Fitting an antibody to a bacterial response receiver

A surface that mixes charges, exposed backbone and small greasy patches is awkward to bind. Polar groups need new partners when they lose their water, while nonpolar patches need a close fit. This site on a bacterial response receiver poses both problems for an antibody Fv. All structures and outcomes here are computed, not measured.

Target sequence: MERETILIIDEAGFSRVCSAILEAEGYRAETIPHESLESRTVCNDGVGLVIASYPYGSCFFEDICRFSLPIIVLTDHISKDLLSALEGFENSICMIKPLDYKKFTSVVRQMMTGTYAGQGGYSIV

Starting binder: VH: QVQLVQSGAEVKKPGSSVKVSCKASGGTLNSPTVSWVRQAPGQGLEYLGWIRIKPGKKKYNEKFKGRVTITADKSTSTAYMELSSLRSEDTAVYYCARPAPTRKGIYGEFGYWGQGTMVTVSS VL: DVVMTQSPLSLPVTLGQPASISCRSSQSLLKLRDTHSLYWFQQRPGQSPRRLIYKASTRSSGVPDRFSGSGSGTDFTLKISRVEAEDVGVYYCMQLGRSPDTFGQGTKLEIK

This is the structural model for those sequences.
């Protein structure tokens, strides 16, 4: 069984840090190039989890919603618009930056094993 | 083992509206996406739009903007497609479709199809 | 809108012989991660469509291995290694990676 890929949608610097942490935990992580943000959609094939910052990654939220992809949303602060977006996802967790990396990897593990699947709604951790 | 059951065939006059239902049984998604496609007699397939039943987020093909309305009833897990201002060229079989599982928590689109609903628009 | 063009539109085939259907998109369907949101459907006479292939080359559950999909970018192919009587019907390609979803015109497969 091939492992599911974690897709990271964030600024290049932070994406490199997230990718390094996740790869150290044994996950396959991929980032979205800056030039792809405007004209491309997320393909759901082989993607087991999306990690996206708000608002940077919000242009992909429609695809995440349509394809019911599990998502962790990273934000600097909670806003009304963010909460509205989170309610549109089936399997979502919101985390506030700066990240506690132990908590972050624990949340990733839970989502990759399907612990949150089928619960609906979102959680802020 | 999802089955999609659509409402029965309808005969409509030009200028009226039709509302087709699609009810699903089974599946592991809490709020599955339902997509709508139509097929005129002897012709190909045409996409209309989609809805996630919960919370009701939706997208339409802009070709039908203003005439198509896609809704859902969360309590019955039923999606609806309504087409207004009907014309003879809207005569078609209308299908709903839904994702089928490919892997844990991952779904591929258009994996399950309803039986189709024939809508005939004639004077 | 992405235009999907199938060739041929009519495909008479002798039982047991191979069949090949081409699908070309007006824009590249290459997605992030070198994947393609290109689907193939079969519609037997009087029936609803049935998904055969997704991700350009992945067979759906229950689809015989005589069906295979290939291609990348703008050019995609569905192959049937040995056509059987039950394969009669219309075959459609579809893209769903670029809104709105669009279908090819269909290829009608018939037994000669």
């Amino acid at each position: 069984m091939e492992r599911e890929t974690i897709l990271i949608i964030d600024e290049a610097g932070f994406s490199r840090v997230c990718s390094a942490i996740l790869e150290a935990e044994g996950y396959r992580a991929e980032t979205i190039p800056h030039e792809s943000l405007e004209s491309r959609t997320v393909c759901n094939d082989g993607v087991g989890l999306v990690i996206a910052s708000y608002p940077y990654g919000s242009c992909f939220f429609e695809d995440i919603c349509r394809f019911s992809l599990p998502i962790i949303v990273l934000t600097d602060h909670i806003s009304k618009d963010l909460l509205s977006a989170l309610e549109g996802f089936e399997n979502s967790i919101c985390m506030i930056k700066p990240l506690d990396y132990k908590k972050f990897t624990s949340v990733v593990r839970q989502m990759m094993t399907g612990t949150y699947a089928g619960q609906g709604g979102y959680s802020i951790v | 083992q999802v089955q999609l059951v659509q409402s029965g065939a309808e005969v409509k006059k030009p200028g009226s509206s039709v509302k087709v239902s699609c009810k699903a049984s089974g599946g592991t998604l809490n709020s599955p996406t339902v997509s709508w496609v139509r097929q005129a007699p002897g012709q190909g397939l045409e996409y209309l739009g989609w809805i996630r039943i919960k919370p009701g987020k939706k997208k339409y093909n802009e070709k039908f903007k203003g005439r198509v309305t896609i809704t859902a009833d969360k309590s019955t897990s039923t999606a609806y497609m309504e087409l207004s201002s009907l014309r003879s060229e809207d005569t078609a079989v209308y299908y709903c479709a839904r994702p089928a599982p490919t892997r844990k928590g991952i779904y591929g689109e258009f994996g399950y199809w309803g039986q189709g609903t024939m809508v005939t628009v004639s004077s | 809108d992405v235009v999907m063009t199938q060739s041929p539109l009519s495909l008479p085939v002798t039982l047991g012989q191979p069949a090949s259907i081409s699908c070309r998109s007006s824009q590249s369907l290459l997605k992030l991660r070198d994947t393609h949101s290109l689907y193939w459907f079969q519609q037997r006479p009087g029936q609803s469509p049935r998904r055969l292939i997704y991700k350009a080359s992945t067979r759906s559950s229950g689809v015989p291995d005589r069906f295979s999909g290939s291609g990348s970018g703008t050019d995609f192919t569905l192959k049937i290694s040995r056509v059987e009587a039950e394969d009669v019907g219309v075959y459609y390609c579809m893209q769903l990676g670029r809104s709105p979803d669009t279908f090819g015109q269909g290829t009608k497969l018939e037994i000669k």

Numbering runs sequentially along each chain, and binder residues are marked heavy or light. Each candidate is built on the best design so far, the template, and compared with it.

Does light R33→G weaken or strengthen binding? Prediction: it weakens it.

In the template, this CDR-L1 arginine lies against target T5 and E30, hydrogen bonding to the first and forming a salt bridge with the second. Glycine has no side chain to do this work, which probably explains the loss, though the candidate has no reliable pose to inspect. The arginine stays.

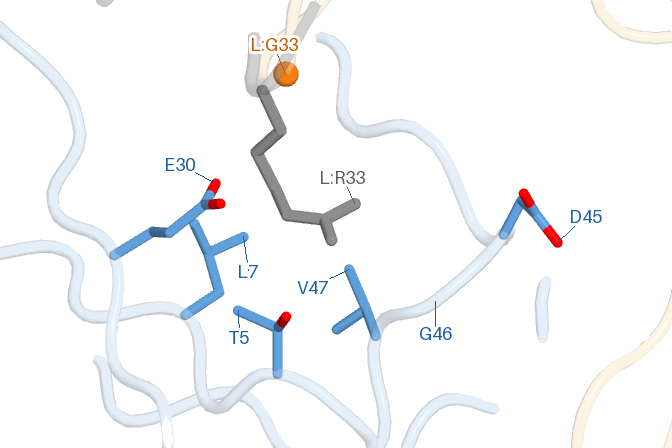
Light R33→G, with the old side chain gray, the new residue orange, and target residues including T5 and E30 blue. Each close-up shows one of several predicted models, with close polar atoms joined by dashes; the text follows the consensus of the predictions, so the two can differ.

Would heavy W50→E/light R33→T loosen or tighten the binder's grip? Prediction: it loosens it greatly.

Heavy W50, in CDR-H2, rests against target E62 and R66. Glutamate would replace that broad ring with a negative charge near target E62, while threonine lacks the reach of light R33. No dependable pose emerges, and the blame cannot be divided between the edits. Neither is kept.

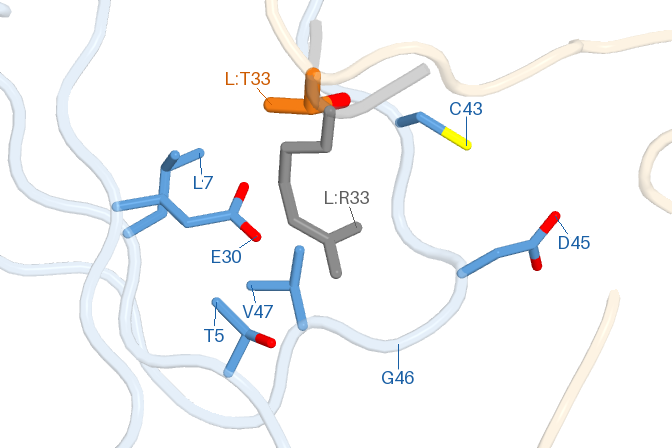
Light R33→T, laid onto the template's pose near target T5 and E30.

Could heavy S31→D boost affinity? Prediction: no, binding likely stays level.

This CDR-H1 serine hydrogen bonds through its backbone to target E90. Aspartate instead puts like charges close together, but heavy R103 and light K55 both gain salt bridges to target D45. The effects may cancel, and the template stands.

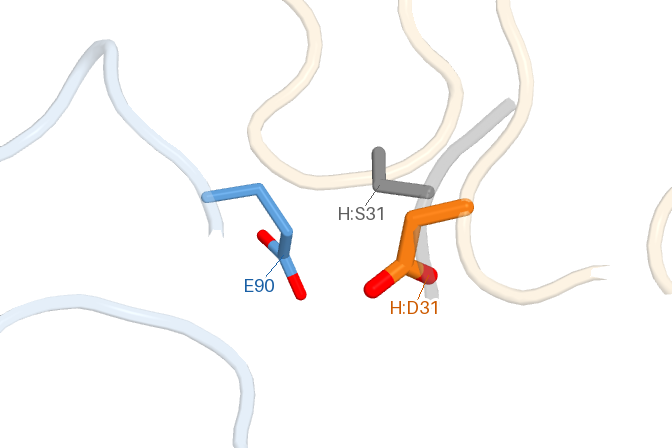
Heavy S31→D beside target E90.

If we make heavy R52→Y, do we lose affinity? Prediction: yes, it falls sharply.

This CDR-H2 arginine hydrogen bonds to target S68 and the backbone of target C65, and forms a salt bridge with target E90. A rigid ring may be unable to place a polar group in the same spot, although the candidate cannot be positioned with confidence. The edit is dropped.

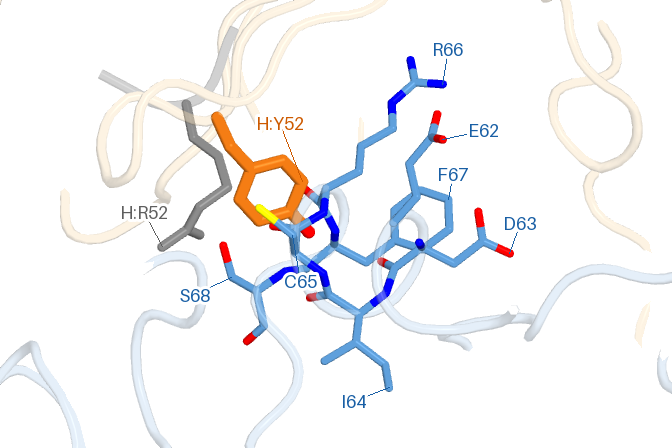
Heavy R52→Y, laid onto the template's pose near target C65, R66 and S68.

Does heavy R52→G strengthen or weaken binding? Prediction: it weakens it greatly.

Again there is no trustworthy pose. Glycine cannot crowd anything, so bulk alone does not explain both results at this position. Losing the hydrogen bonds to target C65 and S68 is a plausible shared cause. The template is unchanged.

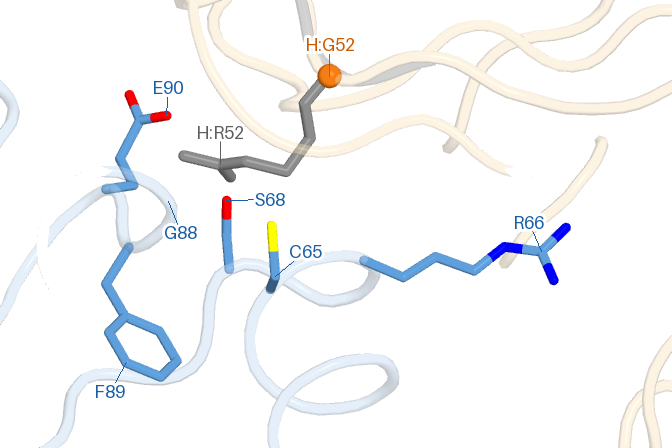
Heavy R52→G near target C65, S68 and E90.

Would light K55→H loosen or tighten the grip? Prediction: neither, it is essentially unchanged.

The CDR-L2 lysine touches target D45. Histidine keeps that contact, reaches target C43 and hydrogen bonds to target N44. However, heavy S31 and light G97 lose their hydrogen bonds to target E90 and T41, respectively. It looks like an even trade, and lysine remains.

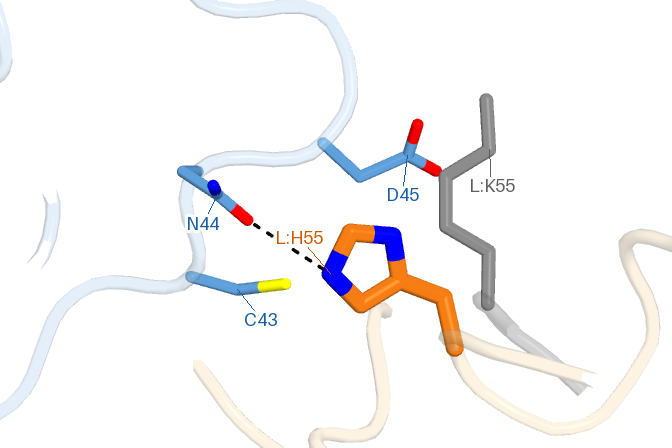
Light K55→H beside target C43, N44 and D45.

Could heavy R52→N boost affinity? Prediction: yes, it likely does.

Asparagine gives up the salt bridge to target E90 but keeps both hydrogen bonds, to target S68 and the C65 backbone. The pose shifts, with heavy T33 and S35 gaining contacts to target R66 and heavy K54 meeting target E90. This suggests that hydrogen bonding matters more here than charge, and that a compact amide can supply it. This candidate becomes the template.

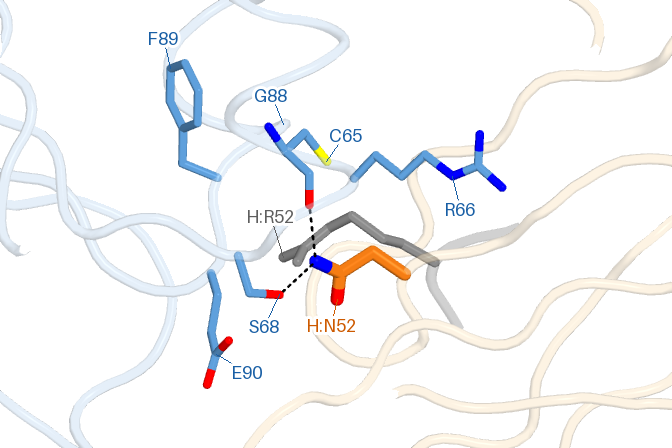
Heavy R52→N with target C65, R66, S68 and E90.

If we make heavy K57→I, do we lose affinity? Prediction: yes, it falls.

Either residue at this CDR-H2 position touches target C65, but with isoleucine, heavy W50 loses its own contact with that cysteine. The branched side chain may disturb packing that flexible lysine allows. Lysine is retained.

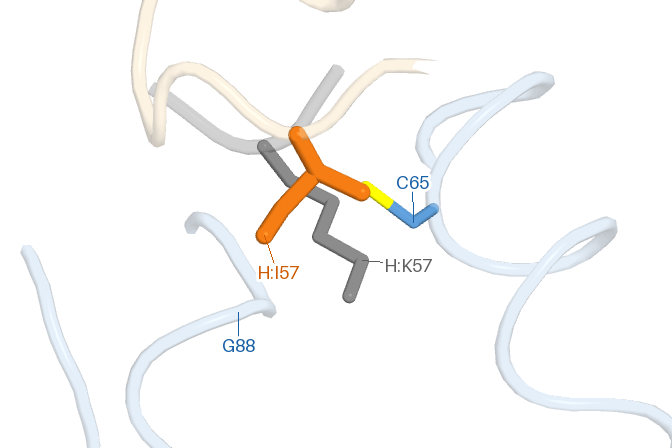
Heavy K57→I near target C65 and G88.

Does heavy R103→H weaken or strengthen binding? Prediction: neither, it holds steady.

In the current template, this CDR-H3 arginine forms salt bridges with target E2 and D45. Histidine makes no lasting contact, so those bridges seem to add little, perhaps because water satisfies the charges nearly as well. The edit is not carried forward.

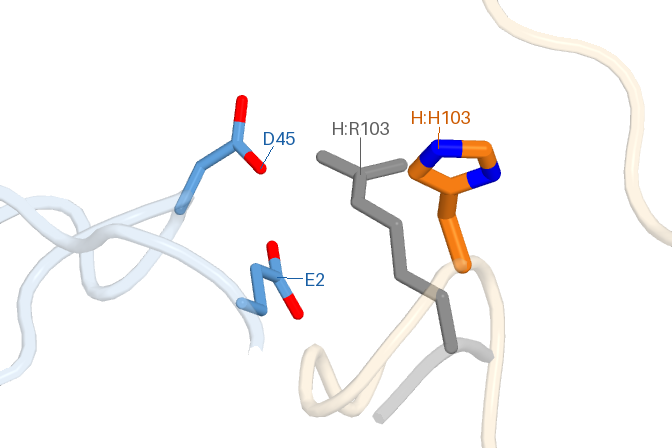
Heavy R103→H with target E2 and D45.

Would heavy Y107→S/light K31→F loosen or tighten the grip? Prediction: it tightens it.

In CDR-L1, lysine touches target T41 and V42 and hydrogen bonds to the latter's backbone. Phenylalanine instead settles against target I32, R40 and V42, whose nonpolar portions should suit a ring. In CDR-H3, tyrosine only grazes target N44, whereas serine bonds to it through the binder's backbone.

The pose also shifts, adding a salt bridge between light D34 and target R28 while shedding some other contacts. Neither edit can be credited alone, and both enter the template.

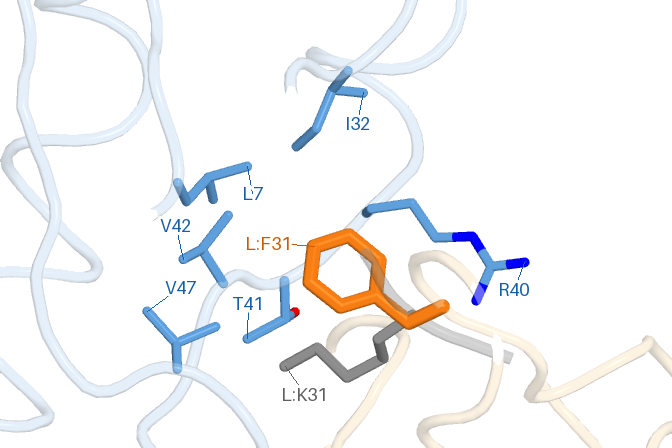
Light K31→F near target I32, R40 and V42, with the old binder laid onto the new pose.

Could light S37→K boost affinity? Prediction: no, binding likely stays level.

The CDR-L1 serine hydrogen bonds to target D45. The longer lysine reaches target T41 and the V42 backbone instead. As the pose moves, heavy P55 gains packing, but light D34 loses its bridge to target R28. The exchange appears balanced, and serine stays.

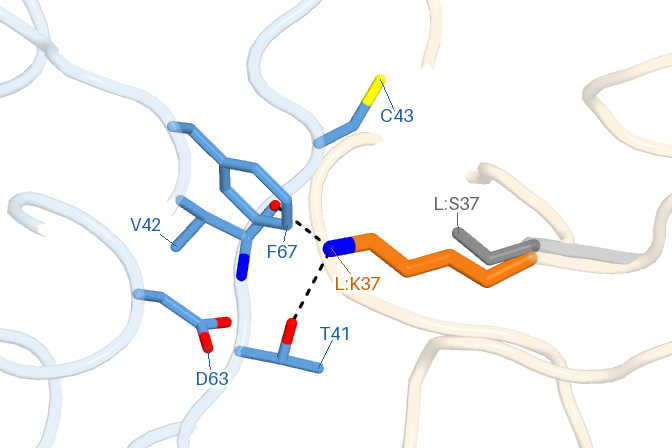
Light S37→K near target T41 and V42, with the old binder laid onto the new pose.

If we make heavy S107→Y/light T35→S, do we lose affinity? Prediction: yes, it falls.

Heavy position 107 goes from bonding with target N44 to merely brushing it, and light position 35, in CDR-L1, moves from target D45 to C43. Nearby, light D34 and S37 lose their polar links to target R28 and D45. That frayed network may explain the decline, but either edit could be responsible. Both are discarded.

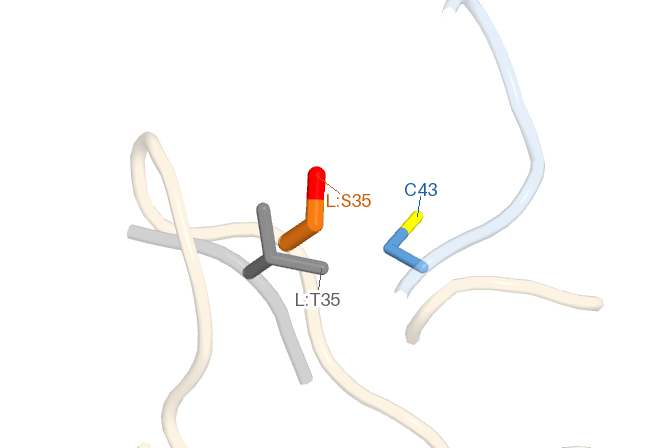
Light T35→S beside target C43, with the old binder laid onto the new pose.

Does light L30→Q weaken or strengthen binding? Prediction: it strengthens it.

Both residues make a backbone hydrogen bond to target R40, so the direct contact does not explain the gain. Their neighbours pack more fully, with light F31 reaching target V47 and light L32 reaching target T5 and G46. Glutamine may help CDR-L1 settle, and it joins the template.

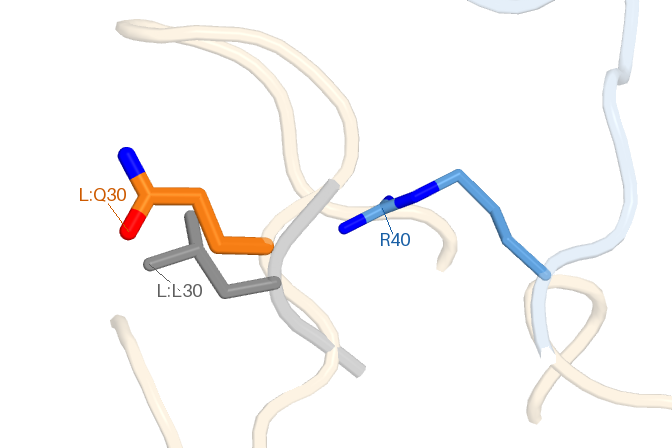
Light L30→Q beside target R40.

Would heavy S107→Y/heavy G108→S loosen or tighten the grip? Prediction: it tightens it.

This time tyrosine keeps the backbone hydrogen bond to target N44 and also leans on target S68. Heavy S108 just brushes target N44, where glycine has no steady contact. Heavy R103 gains contacts with target E4 and M112, and heavy K104 with target A117, although light R33 loses its salt bridge. Tyrosine's value may depend on its surroundings, but these two edits are not separated. Both are kept.

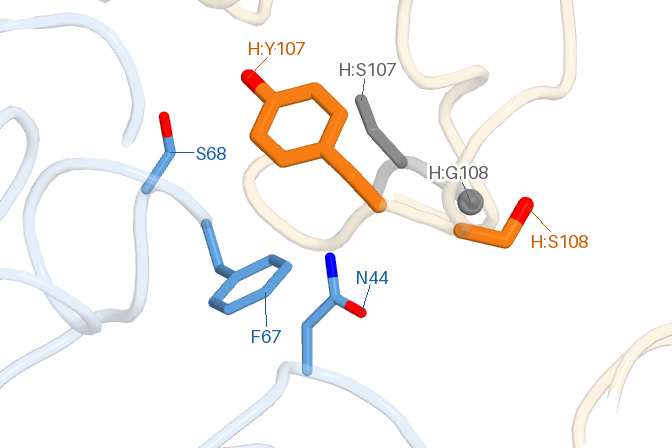
Heavy S107→Y/heavy G108→S with target N44, F67 and S68.

This last candidate is the best overall and is predicted to be far better than the start. Its net edits are heavy R52→N/heavy G108→S/light L30→Q/light K31→F.

Final binder: VH: QVQLVQSGAEVKKPGSSVKVSCKASGGTLNSPTVSWVRQAPGQGLEYLGWINIKPGKKKYNEKFKGRVTITADKSTSTAYMELSSLRSEDTAVYYCARPAPTRKGIYSEFGYWGQGTMVTVSS VL: DVVMTQSPLSLPVTLGQPASISCRSSQSLQFLRDTHSLYWFQQRPGQSPRRLIYKASTRSSGVPDRFSGSGSGTDFTLKISRVEAEDVGVYYCMQLGRSPDTFGQGTKLEIK

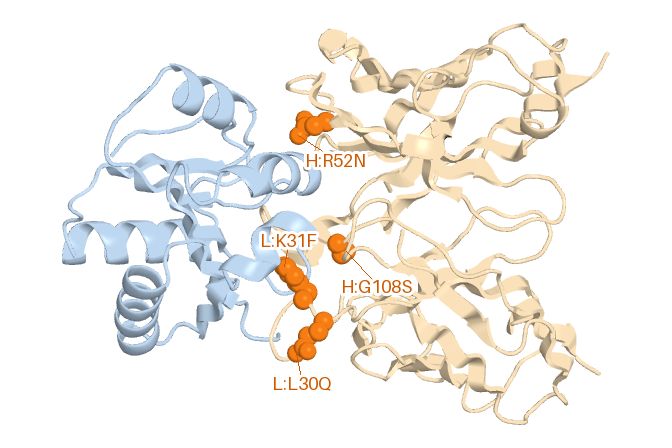
The final complex, with the target pale blue, the binder pale orange, and side chains that differ from the start as orange spheres.

For this target, the predictions favor a compact hydrogen bonding side chain at heavy 52, facing the backbone of target C65, supported by aromatic heavy W50 and flexible heavy K57. In CDR-L1, they favor glutamine at light 30 and arginine at light 33. The preferred combinations also place an aromatic light 31 against target L7, V42 and V47, and pair heavy Y107 with S108 beside target N44.

They argue against tyrosine or glycine at heavy 52, isoleucine at heavy 57 and glycine at light 33. Salt bridges alone are a poor guide here, and the modelled gains tend to accompany fuller loop packing with the main backbone hydrogen bonds in place.